# Designing a minibinder for an Oceanospirillaceae DUF4426 domain-containing protein

Target sequence, possibly one domain of the protein: MNVYQFLQTHRSRLIQYLTIGFALLFASLSWAEQKITVGDYEVHYSAFNSSFLQPKVAESYGIQRSKYRGVVNITVLKKGADGKTTPARAFIKGKVKNLIEQTNNLNFRPIIESDAIYHIAEFKISSEDTLTFNLDIQPDPNQPAFPLSFRQAVYPE

Starting binder, 68 residues: DEEEELSEEEAFARFLALLNEFQRARHRGNKKEAQAALRKMQALEKRSKGKPIVRQMFQGVKKKFQQQ

Modelled complex:
Amino acid sequence: MNVYQFLQTHRSRLIQYLTIGFALLFASLSWAEQKITVGDYEVHYSAFNSSFLQPKVAESYGIQRSKYRGVVNITVLKKGADGKTTPARAFIKGKVKNLIEQTNNLNFRPIIESDAIYHIAEFKISSEDTLTFNLDIQPDPNQPAFPLSFRQAVYPE
Amino acid sequence: DEEEELSEEEAFARFLALLNEFQRARHRGNKKEAQAALRKMQALEKRSKGKPIVRQMFQGVKKKFQQQ
Repeated sequence: MNVYQFLQTHRSRLIQYLTIGFALLFASLSWAEQKITVGDYEVHYSAFNSSFLQPKVAESYGIQRSKYRGVVNITVLKKGADGKTTPARAFIKGKVKNLIEQTNNLNFRPIIESDAIYHIAEFKISSEDTLTFNLDIQPDPNQPAFPLSFRQAVYPE
Repeated sequence: DEEEELSEEEAFARFLALLNEFQRARHRGNKKEAQAALRKMQALEKRSKGKPIVRQMFQGVKKKFQQQ
């Protein structure tokens, strides 16, 4: 194999890897799914303004309603052998970062309903912004946490 | 494929994705996309009858949208 044949062979693979990496970047910029799959886990993620909650619901969840306060929700579903998903509780740690690189810790807590489990944390919305969430999610205490990073536009309304 | 009965978590997750789509469309001034997202949220709320979190959230969206 000469140098030109080696370069042509690996150039195609490099373009393929760059295309996959570029598509993954676009997938992380696509907010239509807002879901990742890691092994048997489906993780749904989103942030929304606390003002969308009814006052009674916000109070029952211990959330202050304000146009300046956001809620990030992480829902973990485990796919069983039968293909059906069930809710899973997870330990979640993480941070939120604004466009000027100011970082705050997120304090996640579970919300457990009869047959639903959510994980929420509150954060400030000072102005229209695009926030970066960097989380570590551990639904199985006997396995390492896995990372989840996403960006979310937020609005004070 | 036909959407099957959704769990409360799945319904909420889909609602939040539509809410984000709605908010992005509104803030870009795209009224047609915002209305389409709102109609999808309403359809999801109807399909999720008995799922209180989706109903509560959609009531909040309607209240804010009607006031603005």

The site combines target strands bearing H44, S46, F48 and Y118, a helical stretch around F52, and loop residues including Q54, R65, Y155 and E157. The binder meets it with helices 1 and 3.

All structures and binding effects here are predicted by computation, not measured in experiments. Each design is built from and compared with the running best, initially the starting binder, and changes always refer to binder residues.

## 1. What does E9I + L19F do in helix 1?

Result: The design is far inferior by the score. I9 still lies against target T75, L77, P87 and A116, but lacks glutamate's contact with Y118 and hydrogen bond to the I117 backbone. Binder F19 reaches target F48 as well as F52, while binder V61 loses F52. Either the missing bond or crowding by the ring could be responsible.

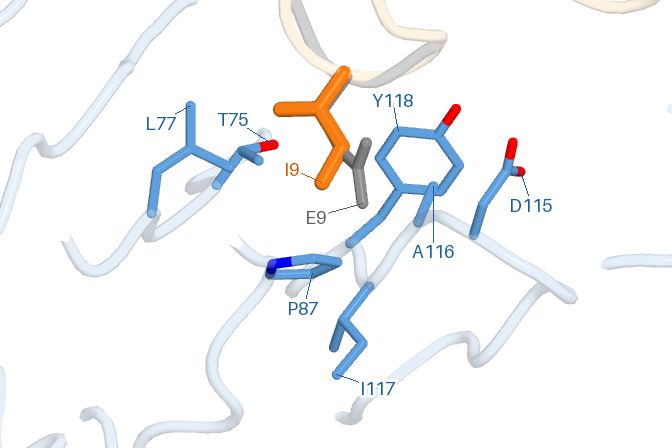
E9I, with the old side chain gray, the new one orange, and target residues including I117 and Y118 blue. Each close-up shows one of several predicted models, with close polar atoms joined by dashes; only those that persist from model to model count as bonds in the text.

## 2. How does H27R fare in helix 1?

Result: It comes out behind in the prediction. Arginine keeps histidine's contact with target Y155 and replaces a hydrogen bond to target E157 with a salt bridge. These contacts do not explain the setback.

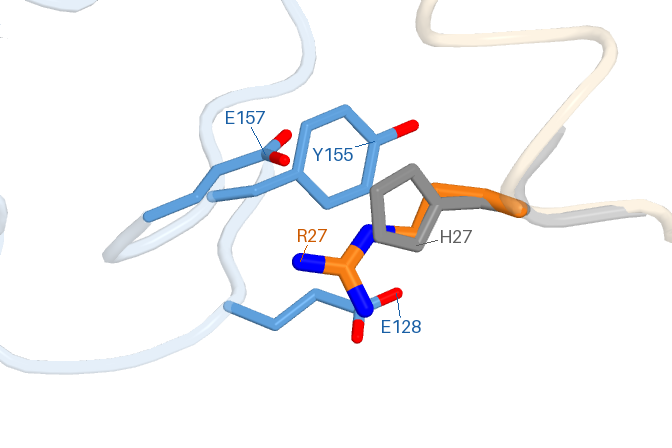
H27R beside target Y155 and E157.

## 3. What follows from F12I in helix 1?

Result: The change is expected to hurt greatly. Binder F12 rests against target F48 and Y118, and with isoleucine the binder cannot be reliably placed. A shorter, branched side chain probably cannot reproduce the fit between aromatic rings.

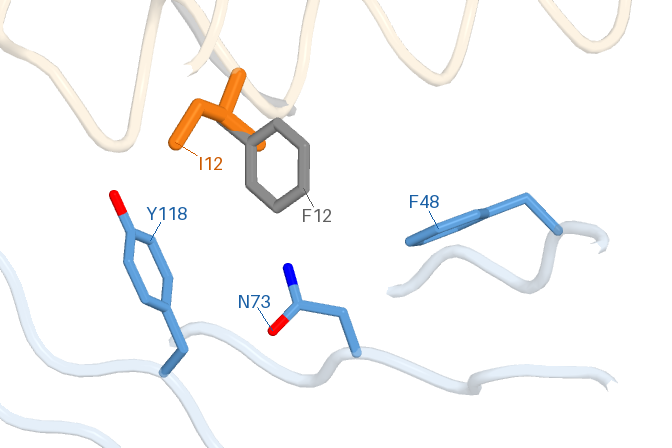
F12I with target F48, N73 and Y118.

## 4. What happens with E8L, early in helix 1?

Result: The prediction is essentially unchanged. Leucine preserves the contact with target A116 and removes a negative charge near target E113, suggesting that this repulsion costs little.

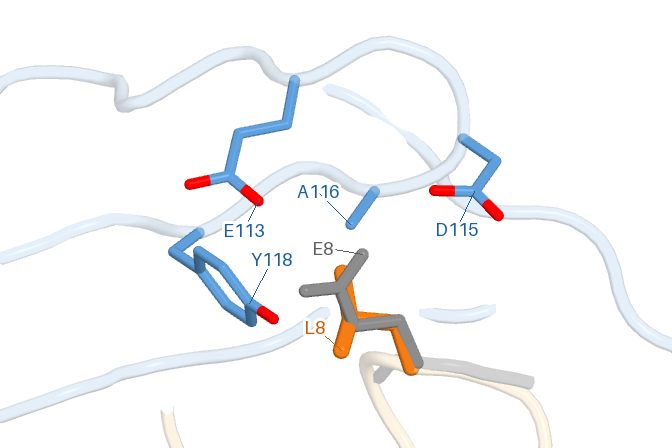
E8L near target E113 and A116.

## 5. How does F12Q + R26M perform in helix 1?

Result: The pair is computed to be highly unfavorable. No dependable binding arrangement emerges. Previously, binder F12 meets target F48 and Y118, and binder R26 forms a salt bridge with target E157. Design 3 suggests that losing the ring could suffice, but the effects are not separated here.

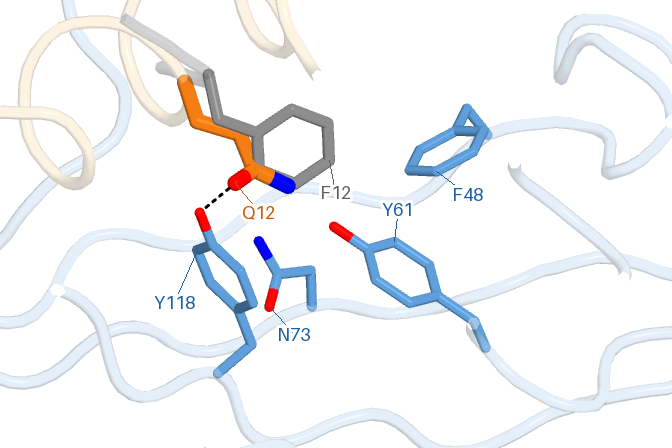
F12Q among target F48, Y61, N73 and Y118.

## 6. What comes of F12W + A17F in helix 1?

Result: This design is inferior by the score. F17 lies against target W31, A32 and Q34, which alanine only grazes. W12 keeps target Y118 but loses F48, and binder M57 and V61 lose target F48 and F52, respectively. Tryptophan may be too bulky here, although either change could be responsible.

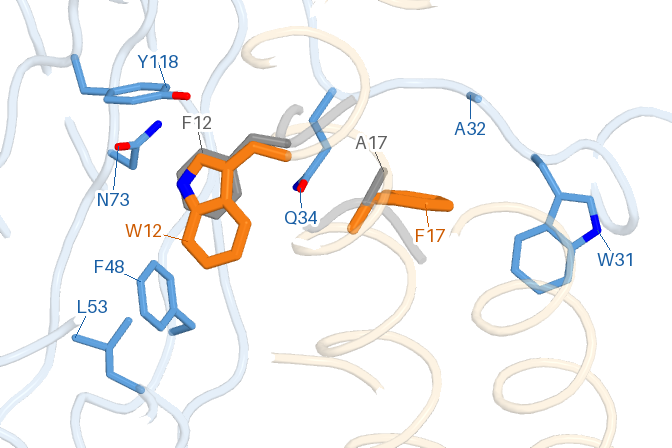
F12W + A17F with target W31, A32, Q34, F48 and Y118.

## 7. What is the effect of Q23V + K51S?

Result: The pair comes out ahead in the prediction and becomes the running best. In helix 1, V23 gives up glutamine's hydrogen bond to target E157 but stays against F52 and Y155, whose rings may suit a nonpolar neighbor. Binder loop position 51 has no steady target contact before or after, while binder I53 gains target Y61. Neither change can be credited alone.

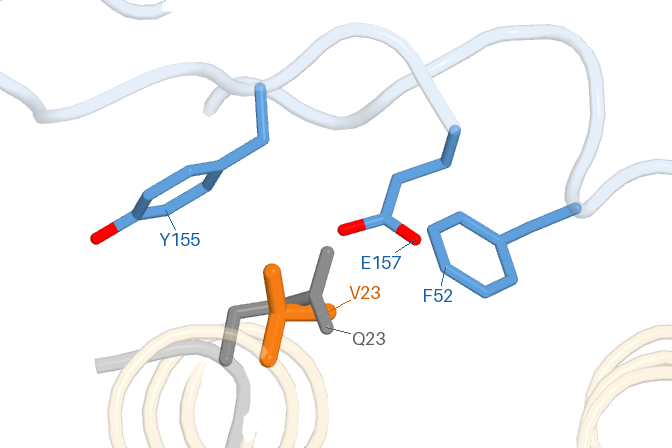
Q23V beside target F52, Y155 and E157.

## 8. How does A13W fare in helix 1?

Result: It is computed to be unfavorable. Tryptophan, like alanine, touches only target H44. Meanwhile, binder R14 loses a salt bridge to target E33, and binder E8 approaches the like-charged target E113. The extra bulk may nudge the helix.

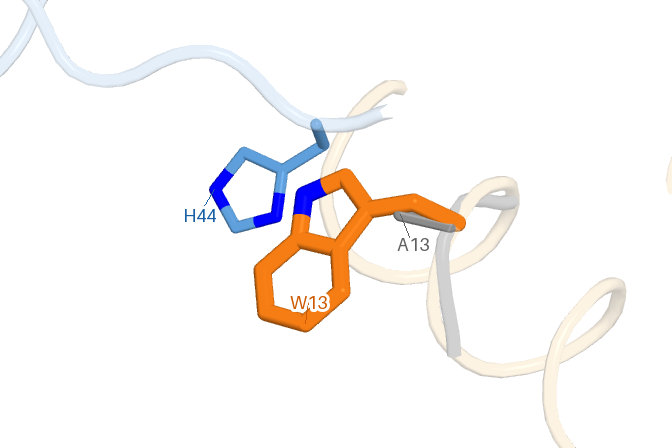
A13W next to target H44.

## 9. What does F12V + H27N do in helix 1?

Result: The prediction puts it far behind. N27 preserves histidine's contacts with target Y155 and E157, whereas V12 keeps target Y118 but loses F48 and N73. Binder N20 also loses its hydrogen bond to target S46. The smaller residue at 12 is the likelier cause, though it is not tested alone.

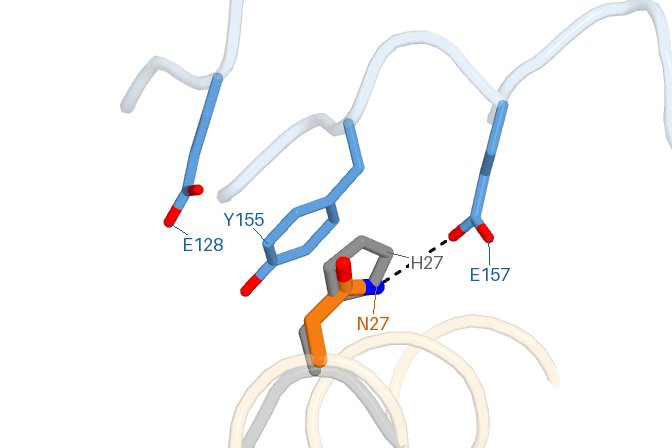
H27N with target Y155 and E157.

## 10. What follows from Q56S in helix 3?

Result: The design is about level by the score. Serine retains a backbone hydrogen bond with target Q54 but gives up packing against Q54 and V57, which therefore seems to contribute little.

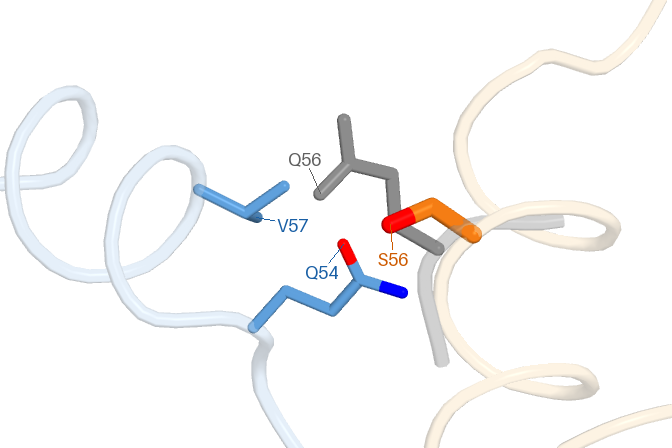
Q56S near target Q54 and V57.

## 11. How does L19I perform in helix 1?

Result: It is far inferior by the score. Both isomers touch target F52, but binder K64 loses its contact with that ring. Branching nearer the backbone may disturb the local fit, though the contacts hardly explain so large an effect.

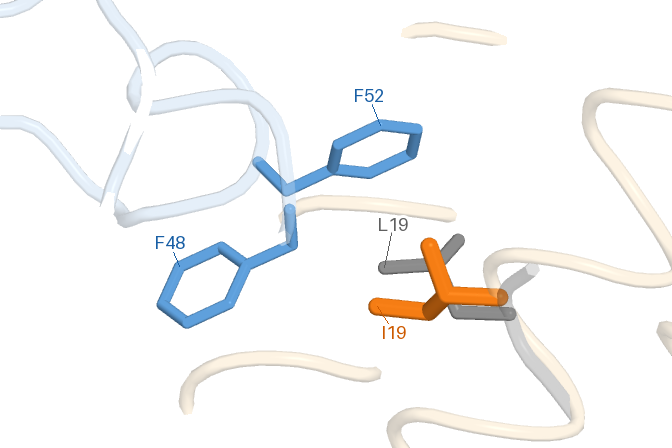
L19I beside target F48 and F52.

## 12. What happens with G60E in helix 3?

Result: The change is expected to help, and it joins Q23V + K51S in the running best. Glycine only brushes target Q54, whereas glutamate settles against target F52 and Q54 and forms a salt bridge with R65. The added packing and charge pairing probably contribute, and replacing flexible glycine may also steady the helix.

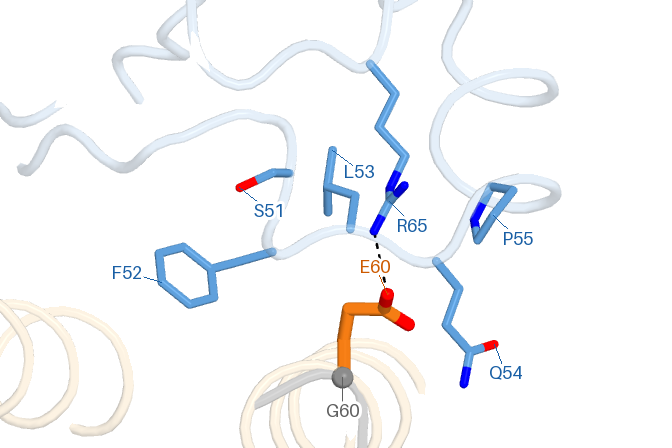
G60E with target F52, Q54 and R65.

## 13. What comes of R14W + K40H, in helices 1 and 2?

Result: The pair comes out behind in the prediction. Neither original residue contacts the target steadily in the running best. W14 now meets target F26, W31 and E33, and H40 meets target L25. The added contacts leave the decline unexplained.

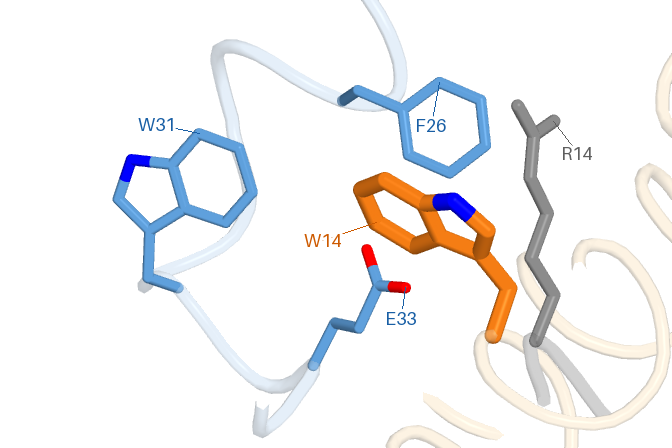
R14W near target F26, W31 and E33.

## 14. How does H27R fare on the current running best?

Result: The prediction barely moves. Arginine again keeps target Y155 and trades the E157 hydrogen bond for a salt bridge, now adding a hydrogen bond to the target P156 backbone. Comparison with design 2 suggests that its effect depends on the surrounding sequence.

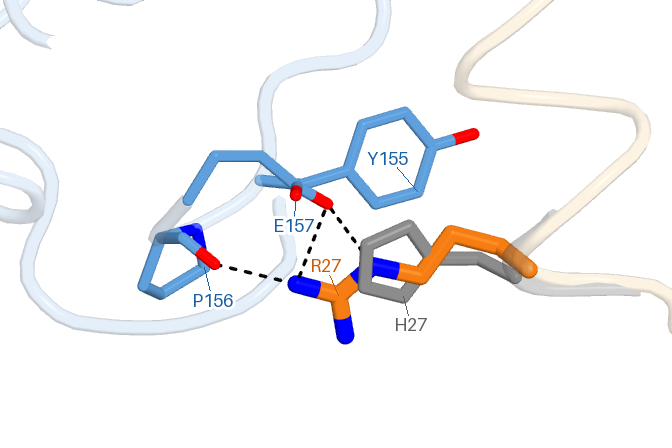
H27R beside target Y155, P156 and E157.

## 15. What is the effect of H27R + Q59N?

Result: It is computed to be roughly neutral. R27 makes the same contacts as in design 14. In helix 3, the shorter N59 loses glutamine's hydrogen bond to target Q54 and only skims that residue, so the bond appears dispensable.

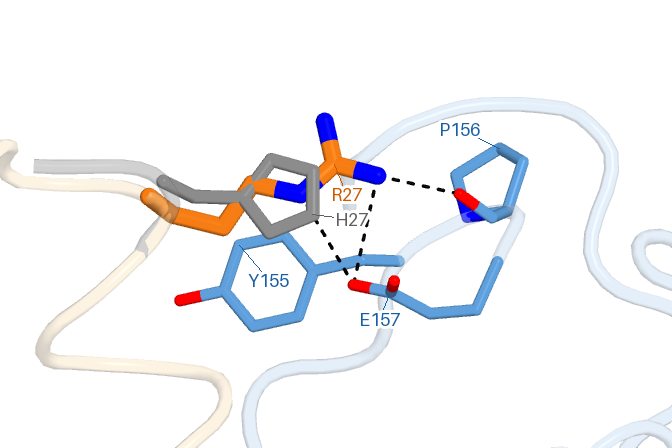
H27R with target Y155, P156 and E157.

## 16. What does L16W do in helix 1?

Result: This change is expected to hurt substantially. Tryptophan keeps leucine's contacts with target S46 and F48 and adds F52 and L53. However, binder N20 loses its hydrogen bond to target S46, and binder M57 loses target F48. The large ring probably crowds its neighbors in the middle of the interface.

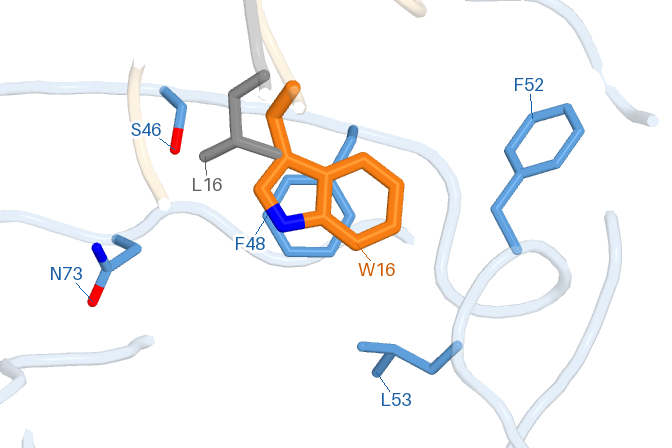
L16W among target S46, F48, F52 and L53.

## 17. How does E9F + F12S perform in helix 1?

Result: It comes out far behind in the prediction. The binder shifts on the target. F9 merely grazes target Y118, losing glutamate's packing and its hydrogen bond to the target I117 backbone. S12 makes no lasting contact where phenylalanine meets target F48, N73 and Y118. Two neighboring anchors appear to be lost together.

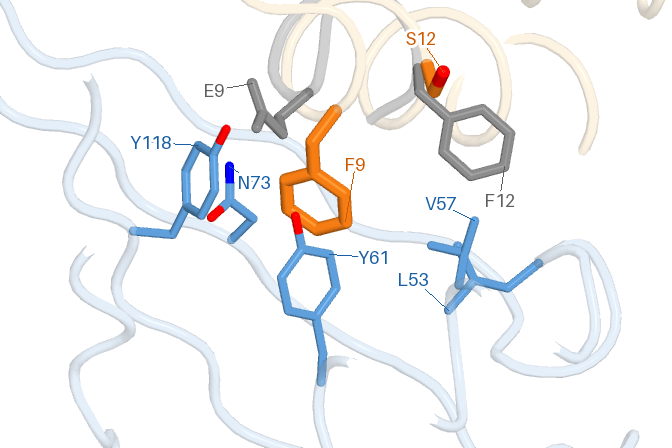
E9F + F12S, with the old binder laid onto the new pose, near target L53, V57, Y61, N73 and Y118.

## 18. What follows from E9I + V61W, in helices 1 and 3?

Result: The combination is computed to be strongly unfavorable. I9 gains target H44 but again loses Y118 and the I117 backbone bond. W61 has no steady contact, whereas valine touches target F52, and binder F12 loses target F48 and N73. Both designs containing E9I fall far behind, but neither isolates it.

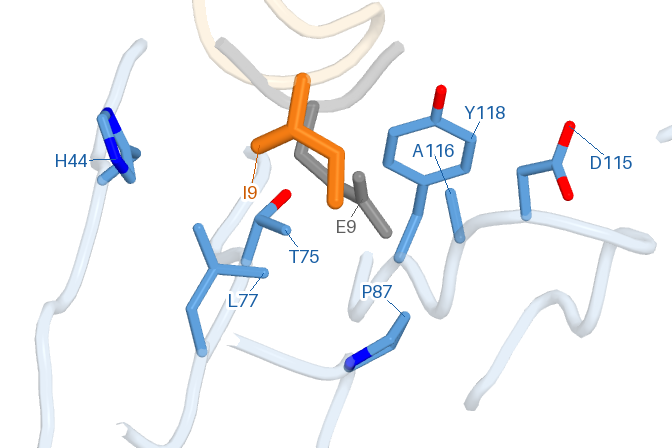
E9I with target H44, T75, L77, A116 and Y118.

## Which design is best overall?

Design 12, carrying Q23V + K51S + G60E, is far superior to the starting binder by the score, and its interface is predicted with confidence.

Final sequence: DEEEELSEEEAFARFLALLNEFVRARHRGNKKEAQAALRKMQALEKRSKGSPIVRQMFQEVKKKFQQQ

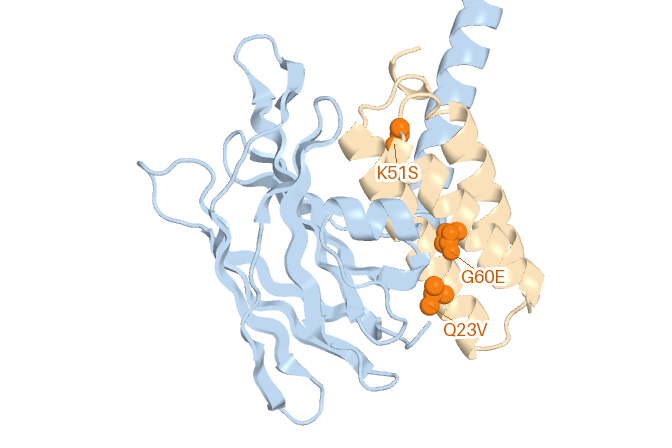
The final complex, with the target pale blue, the binder pale orange, and the side chains from Q23V + K51S + G60E as orange spheres.

## What does this target want from a binder?

The predictions favor closely fitted nonpolar side chains along helix 1. Binder F12, against target F48, N73 and Y118, is the clearest case: every design replacing it falls behind, whether the substitute is smaller, polar or larger. Leucine is preferred to tryptophan at binder position 16, against target S46 and F48, and to isoleucine at 19, against target F52.

Around target F52, the predictions favor glutamate at binder position 60, within reach of target R65. The best design also has valines at binder positions 23 and 61, though the evidence for both comes from paired changes. The same caution applies to keeping binder E9, which hydrogen-bonds to the target I117 backbone.

The predictions discourage tryptophan at binder position 13 as well as 16, and show no gain from the changes tried at 8, 27, 56 and 59. Extra contacts or salt bridges alone are an unreliable guide, so additions look most promising when they preserve the packing on target F48, F52 and Y118.